# Nanobody mutations at the surface of DsrE

The target is the sulfur reduction protein DsrE from Actinomycetota, or possibly one domain of it, and the binder is a 117-residue nanobody (VHH).

Target sequence: MSEPIKFCAVVSQPPIGTRDSLEILRFSLGLTLLGSHVVEIHAILEGDGVFHALNELPEKVHGRDTSRLSVVDGIDFDMLVYVVQEDLVARGLSEEDLVEGVKVIPASQVAEIVSQAKTTHYL

Starting binder sequence: QVQLVESGGGLVQAGGSLRLSCAASGITFSKYAMAWYRQDPGKQRALVARISRTGLGIYDDSVKGRFTISRDNAKNTVHLQMNSLKPEDTAVYYCNAVPTKDRIQYWGQGTQVTVSS

Predicted starting complex, target first:
Amino acid sequence: MSEPIKFCAVVSQPPIGTRDSLEILRFSLGLTLLGSHVVEIHAILEGDGVFHALNELPEKVHGRDTSRLSVVDGIDFDMLVYVVQEDLVARGLSEEDLVEGVKVIPASQVAEIVSQAKTTHYL
Amino acid sequence: QVQLVESGGGLVQAGGSLRLSCAASGITFSKYAMAWYRQDPGKQRALVARISRTGLGIYDDSVKGRFTISRDNAKNTVHLQMNSLKPEDTAVYYCNAVPTKDRIQYWGQGTQVTVSS
Repeated sequence: MSEPIKFCAVVSQPPIGTRDSLEILRFSLGLTLLGSHVVEIHAILEGDGVFHALNELPEKVHGRDTSRLSVVDGIDFDMLVYVVQEDLVARGLSEEDLVEGVKVIPASQVAEIVSQAKTTHYL
Repeated sequence: QVQLVESGGGLVQAGGSLRLSCAASGITFSKYAMAWYRQDPGKQRALVARISRTGLGIYDDSVKGRFTISRDNAKNTVHLQMNSLKPEDTAVYYCNAVPTKDRIQYWGQGTQVTVSS
């Protein structure tokens, strides 16, 4: 009767100009595919990280993959993807600009989610 | 109104094939992950296969290599190709539009698959 391992990624960097955010979101998708009974994945998109959840984020830029597919497929296979409301508002965005299935949360909830995870990775 | 309508079930001999289809209406189909579940008498529905909105599929171990889930977003359909059928595949198969956090889960009426030995 083991509980699933809770894993959290906090992504602050934008989808363009860095590769670390792509790599952690791909890794998170890979863990999600093990099944929610084995691992429970929480991905928190804050600051410029909110741009990973945009509907209009292309799948490729200059022939290189973006995080678009990892976010969308992760959601569809039970990855919990959060977008920080204050960071969304500060950038002139609303929930309508985001892929279906993200959860918009207040910044005050981030610490609670992180505190429940066995391990958290920040990027 | 949201409707999911399954078709393609029936009676088939062991080793045979069936192709289940599910036609969706009343939803923005391209925004949903889709799934096939099965139900045995007196049991809860069990996942058979799920396909993401982008076309990535996952399968229960008992059907892996024999069943293929696919979707056609232009026709608002999801399919389950069932090959090398076995008597233990006999069940009612249900199409499901997988809920996001804020959306209601939708089910079809089910289609019977019967595999004779």

Residues are numbered sequentially along each chain, without an antibody numbering scheme. The site is a largely helical patch of the target, where hydrophobic L69, V72 and F77 lie among acidic D73, D76, D78 and E100. The starting binder approaches mainly through CDR2. Its R50 and R53 form salt bridges with target D78 and D76, its S52 and T54 hydrogen-bond to target D73, and its L56 and I58 rest against target F77.

All structures and outcomes here are predictions from a structural model and have not been verified by experiment. Each round mutates the best design so far, called the template, and is compared with it.

## 1. P99→Y

The CDR3 mutation P99→Y is predicted to be neutral for binding. Proline makes no lasting target contact, whereas tyrosine hydrogen-bonds to target E100. Binder R53 and T100 also gain contact with target D76, and binder R103 forms a salt bridge with target D78. However, binder R50 loses its hydrogen bond to the target D76 backbone, and binder T54 packs less against target D73. Gains and losses may cancel, and the starting design remains the template.

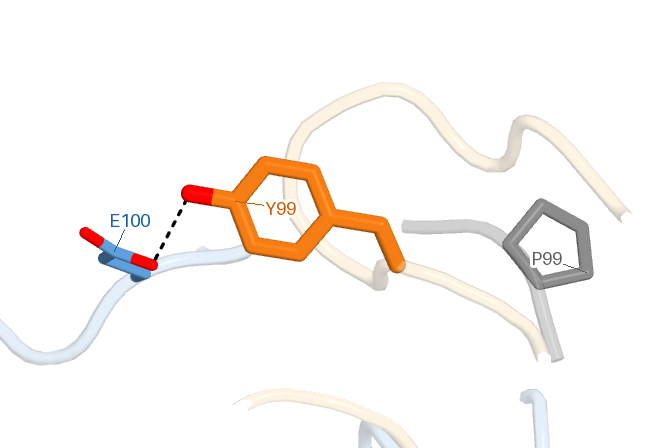
P99→Y near target E100, with the old binder laid onto the new pose; the old side chain is gray, the new one orange and target residues blue. Each close-up shows one of several predicted models, with close polar atoms joined by dashes; a bond that most other predictions lack is treated as absent in the text.

## 2. T54→K, L56→Y, I58→F

Together, T54→K, L56→Y and I58→F push predicted binding sharply downward. In the template, these CDR2 residues cover target L69, D73 and F77, with the threonine hydrogen-bonding to D73. The variant cannot be placed reliably on the target. Three larger side chains may crowd a closely fitted surface, although their effects cannot be separated. The template is unchanged.

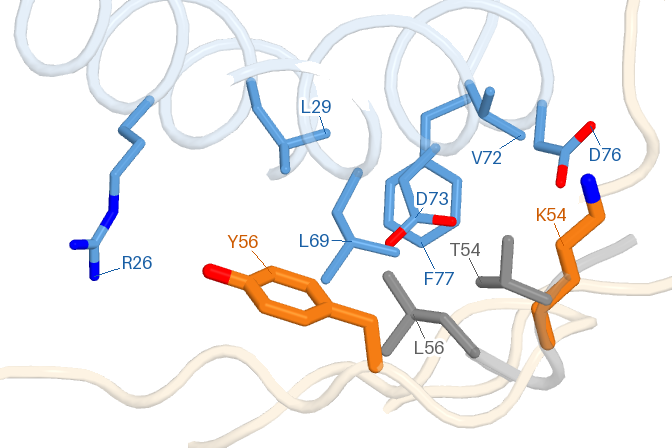
T54→K and L56→Y, with target residues including L69, D73 and F77.

## 3. I58→M

I58→M likely leaves complex formation unaffected. Both isoleucine and methionine lie against target F77, so a flexible, unbranched hydrophobic side chain appears to serve this CDR2 position about as well as a branched one. The template keeps I58.

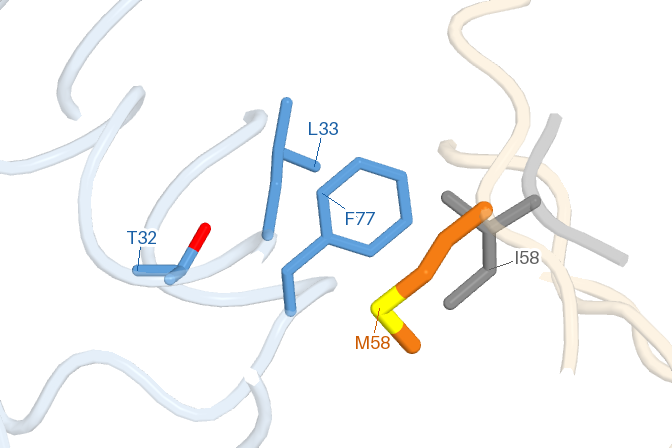
I58→M beside target T32, L33 and F77.

## 4. L56→Q

The binder with L56→Q is a predicted hit comparable to the template. Leucine contacts target D73 and F77, while glutamine retains only F77. This CDR2 position evidently tolerates a polar residue of similar size, perhaps because its methylene groups can still meet the aromatic ring. The mutation is not carried forward.

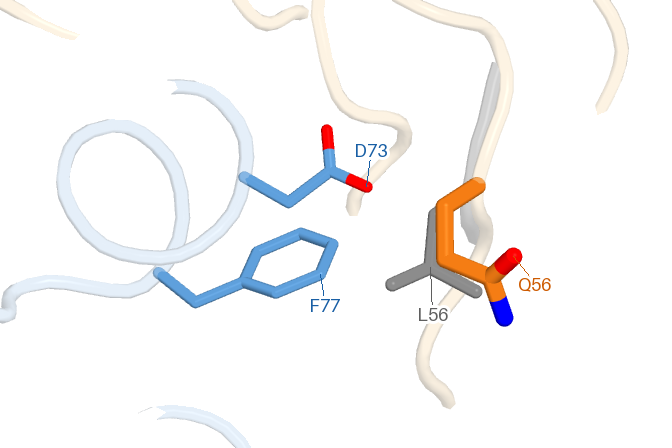
L56→Q beside target D73 and F77.

## 5. I58→M, P99→Y, T100→K

Next to the template, the variant with I58→M, P99→Y and T100→K is predicted to bind better. Binder M58 now reaches target L33 as well as F77, and binder Y99 both hydrogen-bonds to and lies against target E100. Binder T100 only grazed that glutamate, but the lysine replacing it runs along target I75 and D76 and forms a salt bridge with D78. Binder K101 also gains contact with target E100.

A long, positively charged side chain suits this acidic surface, and the other two mutations were each neutral alone. T100→K is not tested by itself, however, so the gain belongs to the combination. All three mutations enter the template.

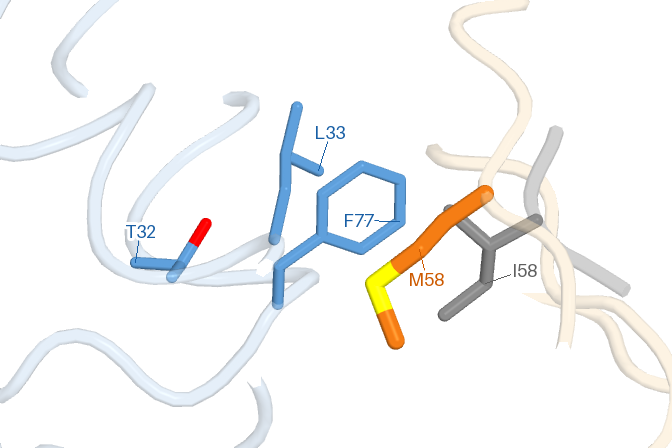
I58→M with target T32, L33 and F77.

## 6. R53→Y

R53→Y is predicted to be strongly destabilizing for binding. This CDR2 arginine contacts target V72 and D76, forms a salt bridge with D76, and hydrogen-bonds to the target E100 backbone. Its own backbone also bonds to D76. With tyrosine, no dependable binding arrangement emerges. A rigid, neutral ring presumably cannot reproduce the arginine's charge and pattern of hydrogen bonds. R53 stays.

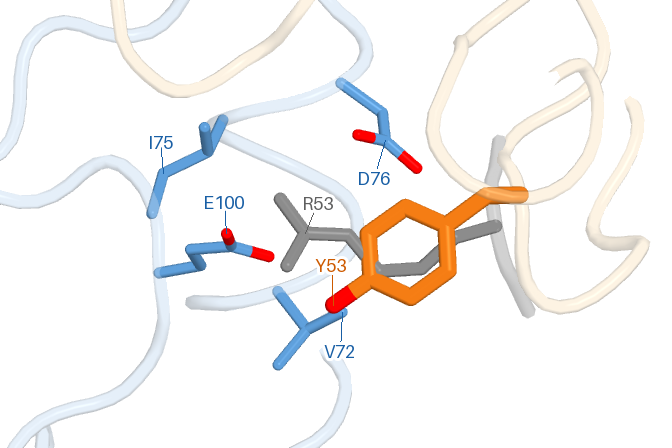
R53→Y with target V72, I75, D76 and E100.

## 7. R50→W, T54→K, K100→N

The combination of R50→W, T54→K and K100→N drives expected binding far downward. In the template, binder R50 and K100 both pair with target D78, and binder T54 bonds to target D73. The variant adopts a different pose: its W50 lies against target I16, L54, E56 and P58, its K54 pairs with target D97, and its N100 has no stable partner. Removing both charges that face D78 plausibly helps dislodge the binder, though no single mutation is isolated. The template stands.

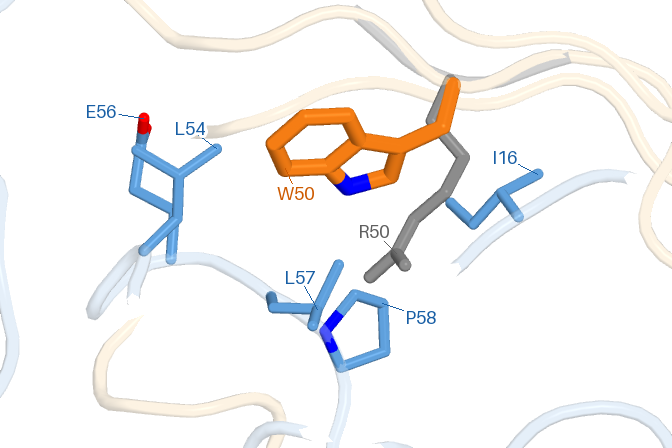
R50→W with target I16, L54, E56 and P58, the old binder laid onto the new pose.

## 8. K31→D

K31→D likely disfavors complex formation. The CDR1 lysine lies against target E100 and forms a salt bridge with it, whereas aspartate holds no target contact and would be expected to repel the glutamate. Binder K100 picks up a salt bridge with target E100, and binder R103 bonds to the target I75 backbone. These gains appear insufficient, as binder R53 and T54 both lose target V72, and R53 loses its bond to the target E100 backbone. K31 is retained.

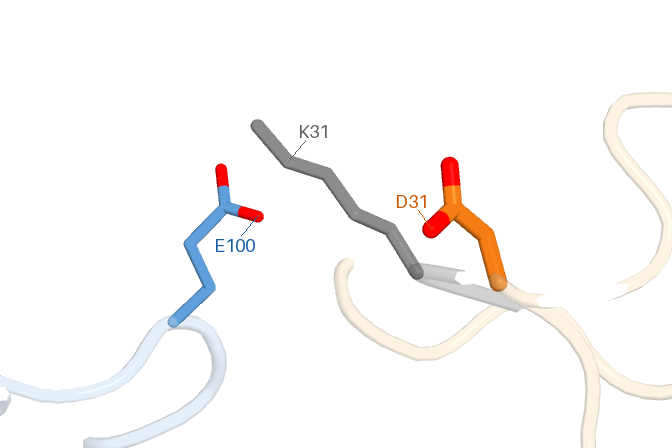
K31→D near target E100.

## 9. R53→K

The binder with R53→K is a much weaker predicted hit than the template. Lysine preserves the packing against target V72 and D76, along with the salt bridge and backbone hydrogen bond to D76. It does not keep the hydrogen bond to the target E100 backbone. Binder K31 also loses packing against target E100, and binder T54 against target V72.

Positive charge alone therefore seems insufficient. Together with the tyrosine result, this suggests that arginine's guanidinium group matters because it can engage two parts of the target at once. The template keeps R53.

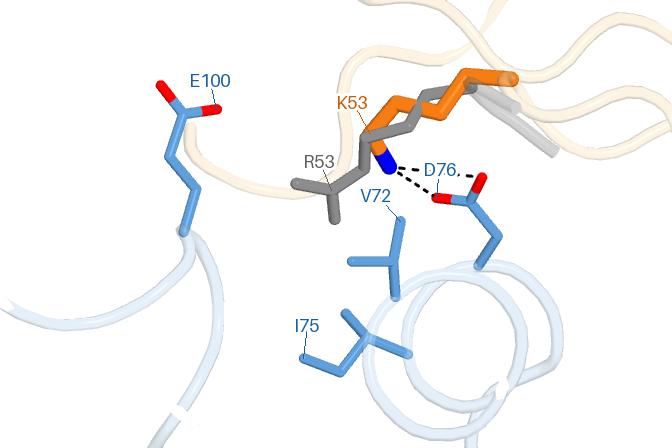
R53→K with target V72, I75, D76 and E100.

## 10. K31→Y, T54→N, M58→V

Relative to the template, the variant with K31→Y, T54→N and M58→V binds worse in the model. Binder Y31 only brushes target E100, losing the lysine's salt bridge, although binder K101 trades its packing there for a salt bridge of its own. Binder N54 keeps target L69 and the hydrogen bond to D73 but loses V72. Binder V58 still meets target L33 and F77. The losses at positions 31 and 54 are plausible causes, and none of the mutations is kept.

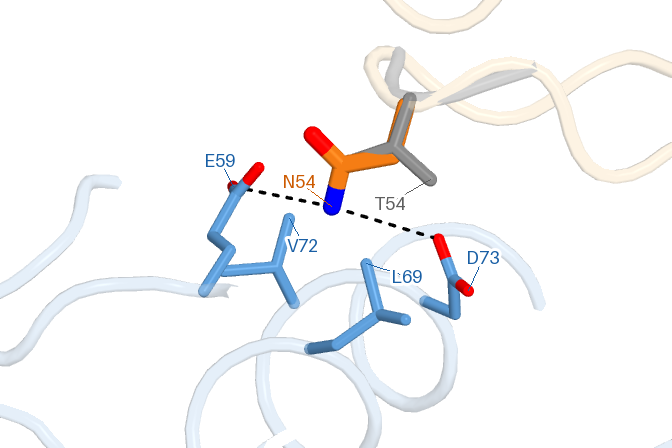
T54→N with target E59, L69, V72 and D73.

## 11. T54→I, M58→N, K100→D

The set T54→I, M58→N and K100→D is predicted to destabilize binding severely. No trustworthy pose is obtained, so only the template's contacts can guide interpretation. Isoleucine lacks a hydroxyl for bonding to target D73, asparagine brings a polar group to target L33 and F77, and aspartate reverses the charge facing target D78. Any of these could contribute. The template is unchanged.

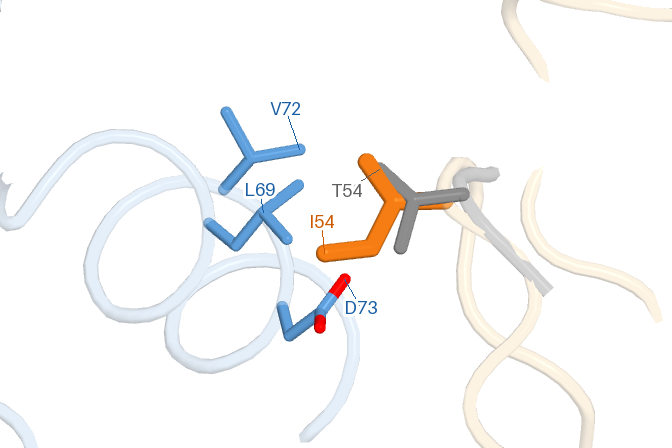
T54→I with target L69, V72 and D73, the variant laid onto the earlier design's pose.

## 12. I51→L

I51→L moves predicted binding essentially nowhere. Both residues make only marginal contact with target F77, so exchanging these hydrophobic isomers in CDR2 changes little at the interface. I51 remains.

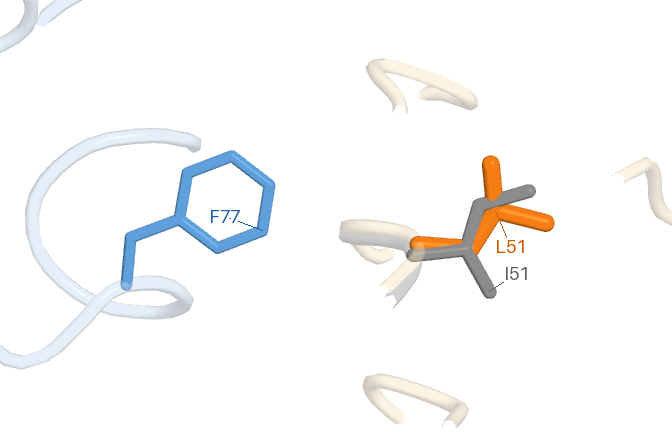
I51→L near target F77.

## 13. R50→H, T54→E, G57→P

Combining R50→H, T54→E and G57→P likely disfavors complex formation by a wide margin. The model finds no convincing placement for this variant. Histidine is shorter than arginine and mostly neutral, making it a poor substitute in the salt bridge with target D78. Glutamate puts a negative charge beside target D73. Proline may distort CDR2 where the glycine skims target F77. These explanations remain inferences, and the template stands.

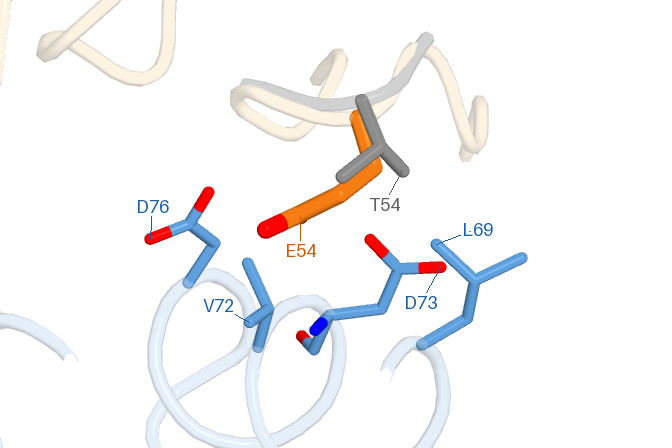
T54→E with target L69, V72, D73 and D76, the variant laid onto the earlier design's pose.

## 14. T54→S, M58→L, K100→T

The binder with T54→S, M58→L and K100→T is expected to be a weaker hit than the template. Serine keeps the hydrogen bond to target D73 but loses L69 and V72, consistent with removal of threonine's methyl group. Leucine preserves the contacts with target L33 and F77. Binder T100 still meets target I75 and D76 but cannot form the salt bridge with D78, and binder K101 loses target E100. Lost packing and lost charge may both matter. The variant is set aside.

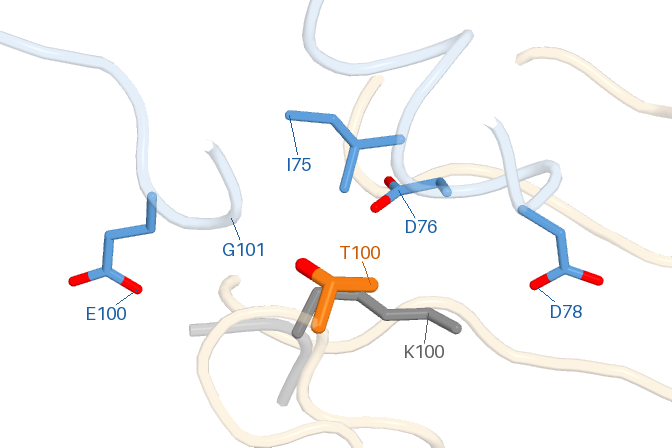
K100→T with target residues including I75, D76 and D78.

## 15. M58→I, K100→H, K101→H

Compared with the template, the variant carrying M58→I, K100→H and K101→H is predicted to bind worse. Binder I58 maintains contact with target L33 and F77. Binder H100 keeps only target I75, giving up D76 and the salt bridge with D78, while binder H101 no longer holds target E100. The contacts point toward the shorter, largely uncharged histidines in CDR3, although neither is tested alone. The template is retained.

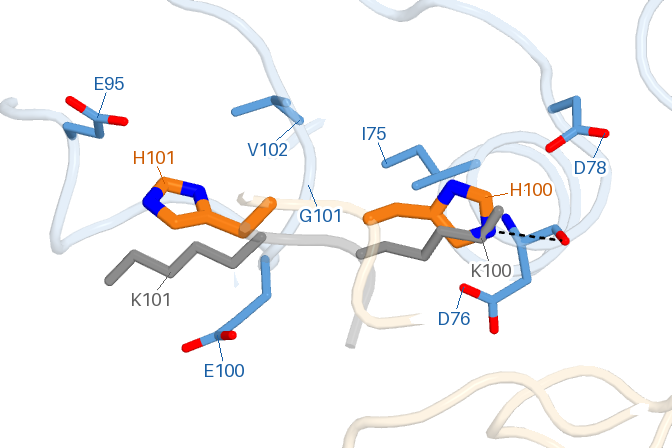
K100→H and K101→H with target residues including I75, D76, D78 and E100.

## 16. L56→F

L56→F is modelled as destabilizing for binding. Phenylalanine touches the same target residues as leucine does in this template: L29, D73 and F77. The only contact lost is between binder K101 and target E100, so the contacts do not readily explain the result. Since glutamine was tolerated in the starting design, ring bulk may be the difficulty. L56 stays.

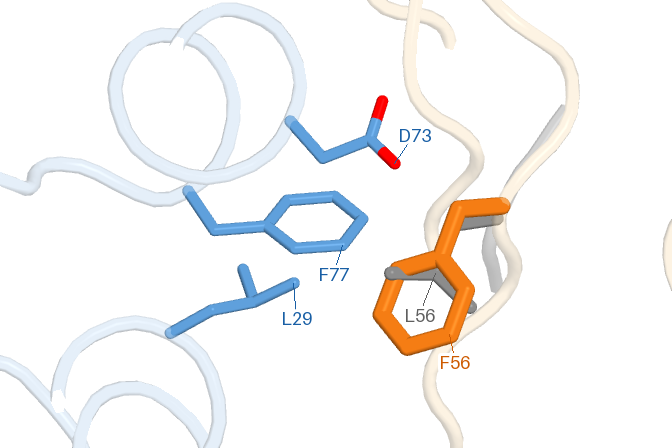
L56→F with target L29, D73 and F77.

## 17. R103→N

R103→N pushes predicted binding upward. In the template, this CDR3 arginine only just reaches target D78, and asparagine makes no persistent target contact. No new interaction accounts for the gain. Binder R50 and K100 already pair with D78, so another positive charge nearby may be superfluous, but this is speculative. The mutation enters the template.

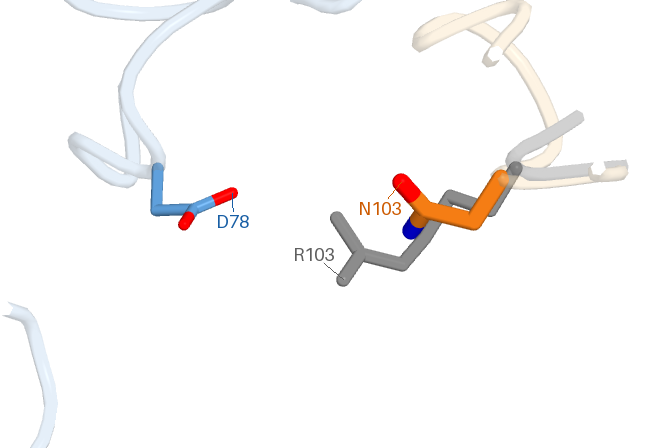
R103→N near target D78.

## Final design

The best design overall carries I58→M, P99→Y, T100→K and R103→N. It is predicted to bind better than the starting nanobody, with moderate confidence in the modelled interface.

Final binder sequence: QVQLVESGGGLVQAGGSLRLSCAASGITFSKYAMAWYRQDPGKQRALVARISRTGLGMYDDSVKGRFTISRDNAKNTVHLQMNSLKPEDTAVYYCNAVYKKDNIQYWGQGTQVTVSS

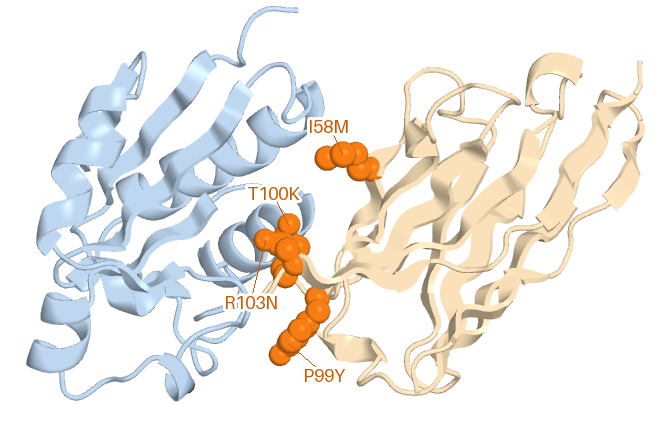
The final complex, with the target pale blue, the binder pale orange and side chains that differ from the start shown as orange spheres.

## What the target wants from a binder

The predictions favor well-placed positive charges facing the target's acidic residues. The clearest requirement is arginine at binder position 53, linking target D76 to the target E100 backbone; even lysine fares far worse. Binder K31 pairs with target E100, where binder Y99 and K101 add contact. Binder R50 and K100 pair with target D78, though the evidence for these two comes from combined mutations. Charge at the margin is not automatically useful, since asparagine is preferred to arginine at binder position 103.

Near target D73, the favored design keeps small hydroxyl-bearing residues, S52 and T54, with the threonine also meeting target L69 and V72. S52 is never varied, and every replacement of T54 fares worse, always alongside other mutations. Around target F77, medium-sized side chains suit the model: leucine or glutamine at binder position 56, and a hydrophobic residue such as methionine at 58, which also reaches target T32 and L33.

The predictions argue against replacing R53, introducing acidic residues opposite the target's carboxylates, stripping away the charges that face D78, or adding aromatic bulk to the contacting face of CDR2.